Nanobody variants against an Actinomycetospora helix-turn-helix protein

The starting design was a 124-residue nanobody, modelled with its CDR1 and CDR2 loops against a helical patch of a helix-turn-helix protein from Actinomycetospora.

Target sequence: MGRSETTETVRRNRELQRRFYGEPLGDRLRRLLGALDVSQAALAAALGVSSPMLSQLMSGRRVKIGTPAVYGRLVLLEQAVPRSALHDPAAVERLLAAVRAAEPRAPTSTSTTTQGSYDLLRTVAGPDELARAADTLDRGFPSLAGILRQAASLEAPEPGR

Starting nanobody: EVQLVESGGGLVQPGGSLRLSCAASRFPDNILFMYWVRQAPGKGLEWVSEIFTIAGSTKYPDSVKGRFTISRDNAKNTLYLQMNSLRPEDTAVYYCAAATLSGAGSSFSRFAYRGQGTLVTVSS

In CDR1, Asn30 and Leu32 lay against the target's Arg83, and Phe33 against its Ala98. In CDR2, Phe52 covered target residues Leu95, Ala98 and Val99, while Ile54 met target Leu76 and Ala80, and Ala55 also touched Leu76. Numbering runs sequentially along each chain and follows no antibody scheme. Nothing here was measured: the structures and binding effects are computed, and are presumably reasonable guesses.

The first candidate changed Phe52, which rested on target Leu95, Ala98 and Val99, to Val. It was predicted to bind far worse than the start and could not be placed reliably. Valine is hydrophobic too, but was probably too short to cover that surface.

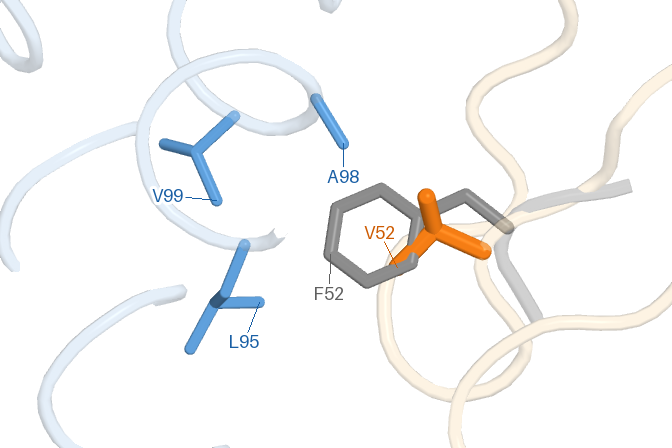
Phe52 to Val, with the old side chain in gray, the new one in orange, and target Leu95, Ala98 and Val99 in blue. Throughout, dashed lines are the polar contacts of just the one model drawn; a bond that most other predictions lack is treated as absent in the text.

Again from the start, Asn30, beside target Arg83, was mutated to Asp. Predicted binding improved, making this the best design so far. The nanobody shifted, and Asp30 only grazed Arg83. A negative charge near the arginine may have helped even without close contact.

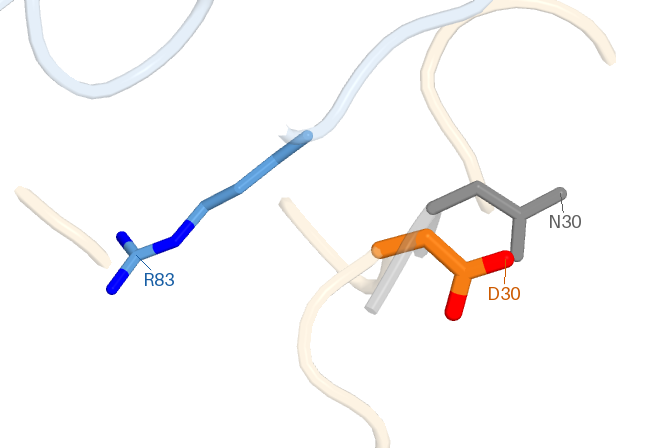
Asn30 to Asp, with target Arg83.

With Asp30 kept, the next mutation was Ala104 to Val in CDR3, where the alanine made a backbone hydrogen bond to target Arg94. The prediction was for far worse binding. No dependable pose emerged, perhaps because a branched side chain crowded the loop or altered its backbone.

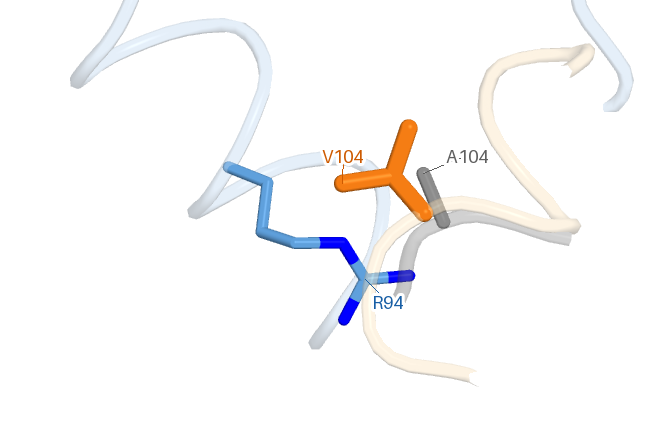
Ala104 to Val, with target Arg94.

Also in CDR3, Leu101, which touched target Ser84, Ala91 and Leu95, became Ile. This candidate was predicted to bind worse, so leucine stayed. Ile101 kept Ala91 and Leu95 and gained target Arg94, but lost Ser84. Branching nearer the backbone may have cost it the reach to that target loop.

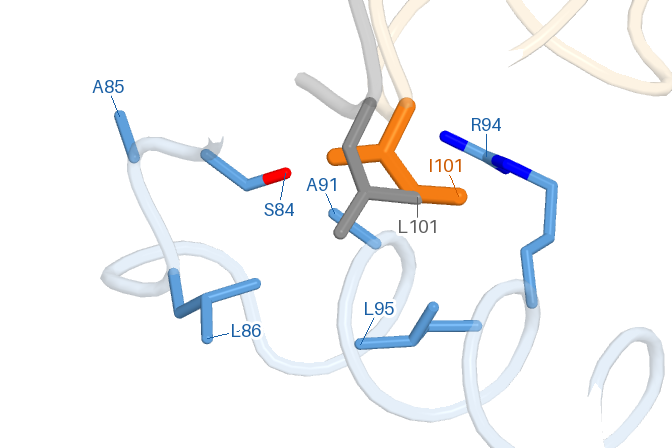
Leu101 to Ile, with target Ser84, Ala91, Arg94 and Leu95.

One candidate combined Ala55 to Ile with Phe108 to Glu. Ala55 had sat against target Leu76, whereas Phe108 in CDR3 had no lasting contact. Modelled binding was much worse, with no convincing placement. Isoleucine might have been too bulky, or Phe108 might have supported its own loop, but the effects could not be separated.

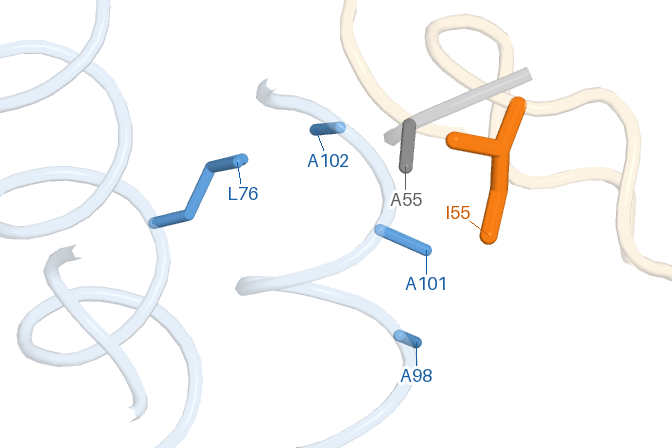
Ala55 to Ile, with target Leu76, Ala98, Ala101 and Ala102.

Ile54 to Val and Ala55 to Val came together, at neighbouring CDR2 positions that both touched target Leu76, with Ile54 also reaching Ala80. The pair was predicted to bind far worse, and its pose was uncertain. Shrinking one side chain while enlarging the next may have spoiled the fit to the helix, though either alone could have been responsible.

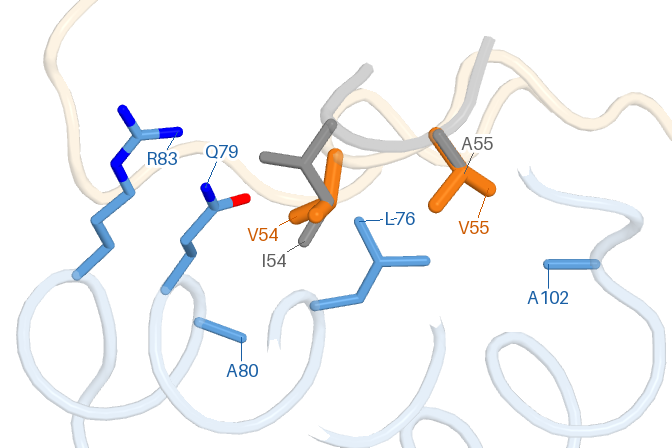
Ile54 to Val and Ala55 to Val, with target Leu76, Gln79 and Ala80.

Gly56 to Asn in CDR2 was paired with Ser109 to Glu in CDR3. Neither original residue touched the target consistently. This candidate was predicted to bind better and became the best design so far, carrying both mutations forward alongside Asp30. The new residues made no persistent contact either, so the contacts did not explain the gain, and neither mutation could be credited alone.

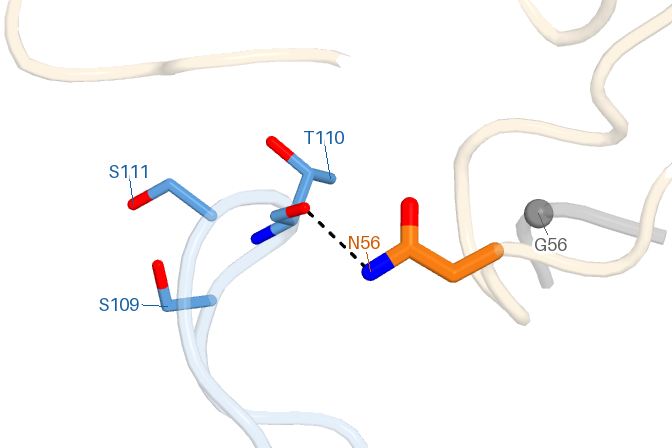
Gly56 to Asn, with the target's Ser109, Thr110 and Ser111.

On that background, Leu32, which leaned on target Arg83, was shortened to Val. Computed binding fell sharply, and the nanobody found no reliable position. Leucine can lie along the nonpolar stem of an arginine, which valine may have been unable to reach.

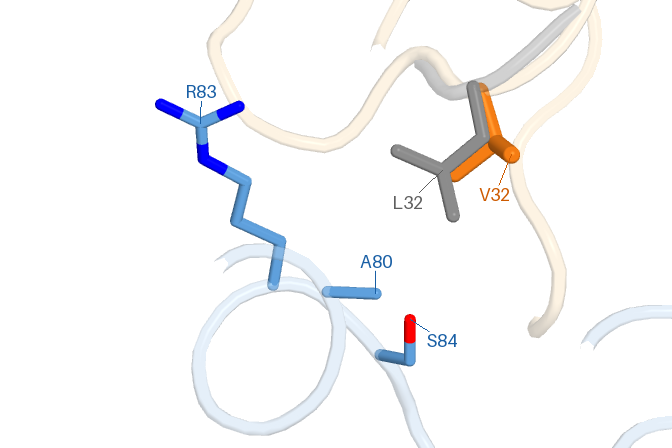
Leu32 to Val, overlaid on the earlier pose, with target Ala80, Arg83 and Ser84.

Phe52 to Tyr added a hydroxyl to the ring lying on target Leu95, Ala98 and Val99. Far worse binding was predicted, without a trustworthy pose. This nonpolar patch probably offered the hydroxyl too little room or no hydrogen-bond partner.

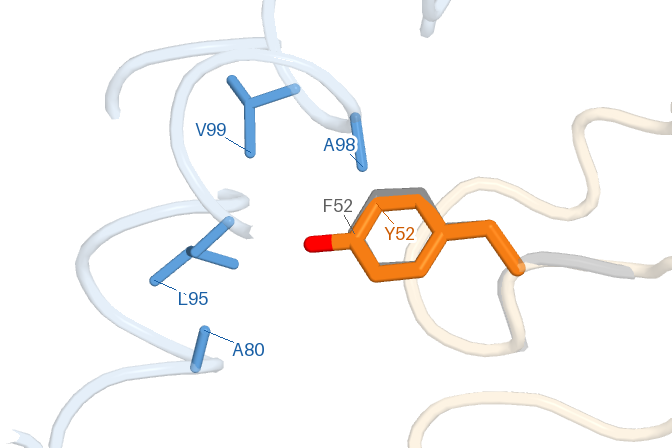
Phe52 to Tyr, overlaid on the earlier pose, with target Leu95, Ala98 and Val99.

Phe52 to Val was then repeated on the best design so far, taking the ring away from the same target residues. Here too it was predicted to bind far worse. The nanobody adopted a different pose in which Val52 touched only target Ala98, consistent with a side chain too small to span the patch.

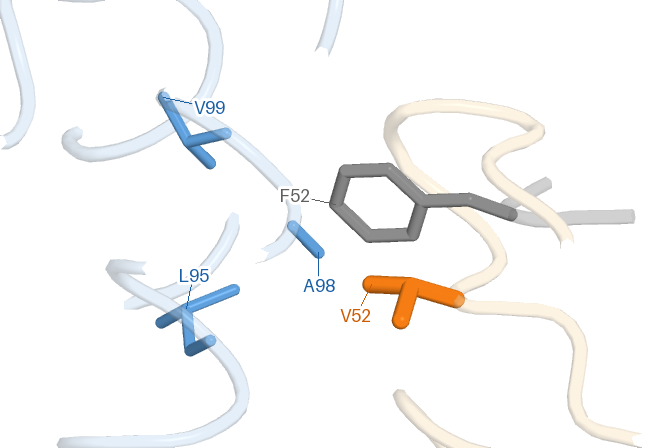
Phe52 to Val, with target Leu95, Ala98 and Val99.

Next Ile54, in contact with target Leu76 and Ala80, was changed to Leu. The result was predicted to bind better and took over as the best design so far. Leu54 kept Ala80 and exchanged Leu76 for target Gln79. Since the two side chains are equal in size, moving the branch outward probably suited the contour of the helix.

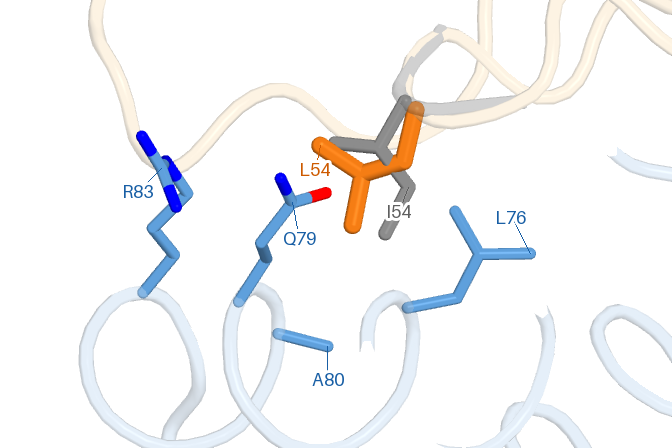
Ile54 to Leu, with target Leu76, Gln79, Ala80 and Arg83.

With Leu54 in place, Phe52 to Trp put a larger ring at the position facing target Leu95, Ala98 and Val99. Binding was predicted to be much worse, and no clear pose was found. Together with the valine and tyrosine results, this suggested a site closely matched to phenylalanine in size and lack of polarity.

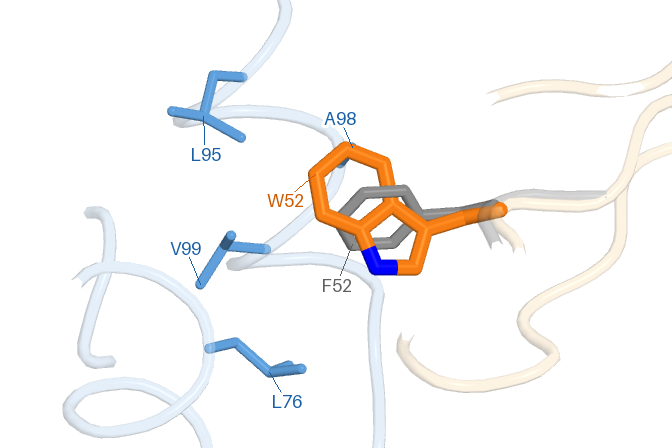
Phe52 to Trp, overlaid on the earlier pose, with target Leu76, Leu95, Ala98 and Val99.

Another candidate carried Leu54 to His and Leu101 to Phe. Leu54 had touched target Gln79 and Ala80, while Leu101 by now nestled among target Ser84, Ala91, Arg94 and Leu95, with a backbone hydrogen bond to Arg94. It was predicted to bind far worse and could not be positioned with confidence. Polarity at 54, bulk at 101 or both could have been the cause.

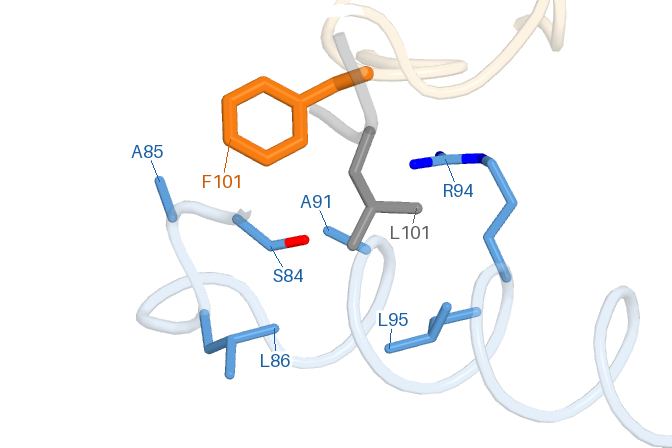
Leu101 to Phe, overlaid on the earlier pose, with target Ser84, Ala91, Arg94 and Leu95.

Asp30 to Glu and Ala104 to Gln lengthened residues that at this stage only brushed target Arg83 and Arg94, respectively. Predicted binding dropped steeply. Both new residues kept those faint contacts, which left the loss unexplained, although the earlier valine result hinted that position 104 had little tolerance for larger side chains.

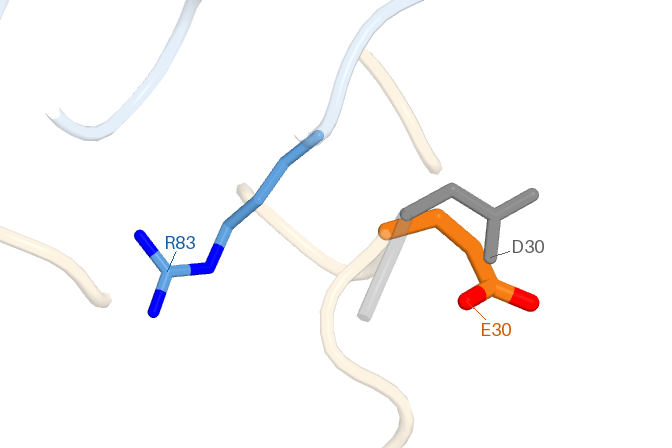
Asp30 to Glu, with target Arg83.

Phe33 to Glu was combined with Leu101 to Asp. Phe33 had rested on target Arg94 and Ala98, and Leu101 on target Ser84, Ala91, Arg94 and Leu95. This candidate was expected to bind far worse and had no settled pose. Although Arg94 offered a positive charge, any attraction probably could not repay the loss of hydrophobic packing.

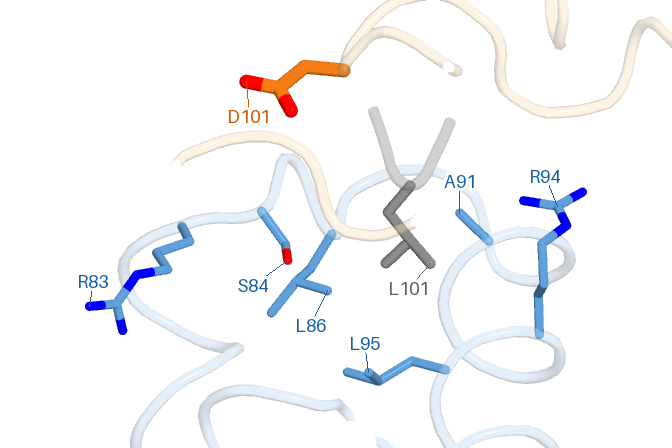
Leu101 to Asp, overlaid on the earlier pose, with target Ser84, Ala91, Arg94 and Leu95.

Phe33 to Asp with Leu101 to Asp replaced the same residues around target Arg94, using a shorter acid at 33. Once more the prediction was far worse binding than the best design so far, with the placement unresolved. Burying charges against nonpolar residues was a likely cost, though neither position was isolated.

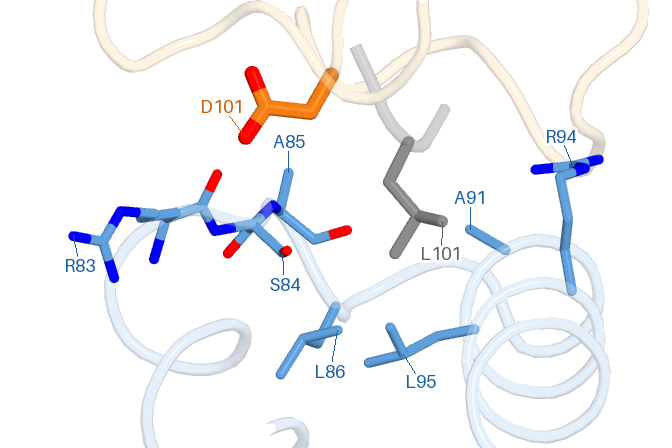
Leu101 to Asp, overlaid on the earlier pose, with target Ser84, Ala85, Ala91, Arg94 and Leu95.

The best design overall carried Asn30 to Asp, Ile54 to Leu, Gly56 to Asn and Ser109 to Glu. It was predicted to bind far better than the start, with a confidently modelled interface.

Final nanobody: EVQLVESGGGLVQPGGSLRLSCAASRFPDDILFMYWVRQAPGKGLEWVSEIFTLANSTKYPDSVKGRFTISRDNAKNTLYLQMNSLRPEDTAVYYCAAATLSGAGSSFERFAYRGQGTLVTVSS

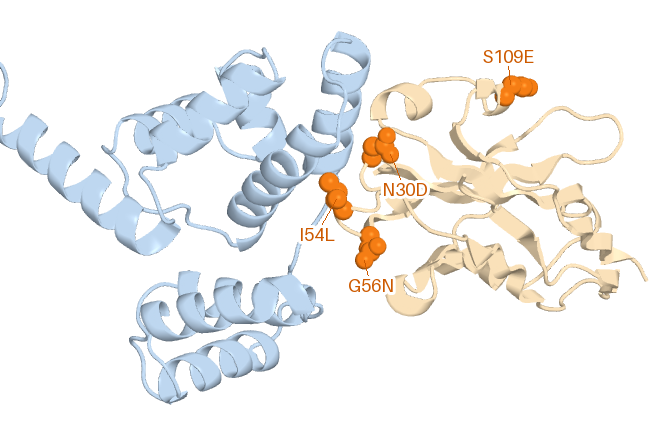
The final complex, with the target in pale blue, the nanobody in pale orange and the side chains that differ from the start as orange spheres.

Against this target, the predictions favored closely fitted hydrophobic side chains from all three loops. Position 52 called for phenylalanine on target Leu95, Ala98 and Val99. Leucine was preferred at 32 against target Arg83, at 54 against Gln79 and Ala80, and at 101 among Ser84, Ala91, Arg94 and Leu95, with its backbone hydrogen bond to Arg94. The interface was completed by Phe33 on target Arg94 and Ala98, Ala55 on target Leu76, Asp29 on target Arg83 and Ser57 on target Ala102. At the margins, the predictions favored Asp30 and the pairing of Asn56 with Glu109.

They disfavored smaller, larger or more polar replacements for Phe52, valine at 32 or 104, and isoleucine at 101. Acids at 33 and 101, phenylalanine at 101, histidine or valine at 54 and larger residues at 55 also looked worth avoiding, though that evidence came only from paired mutations.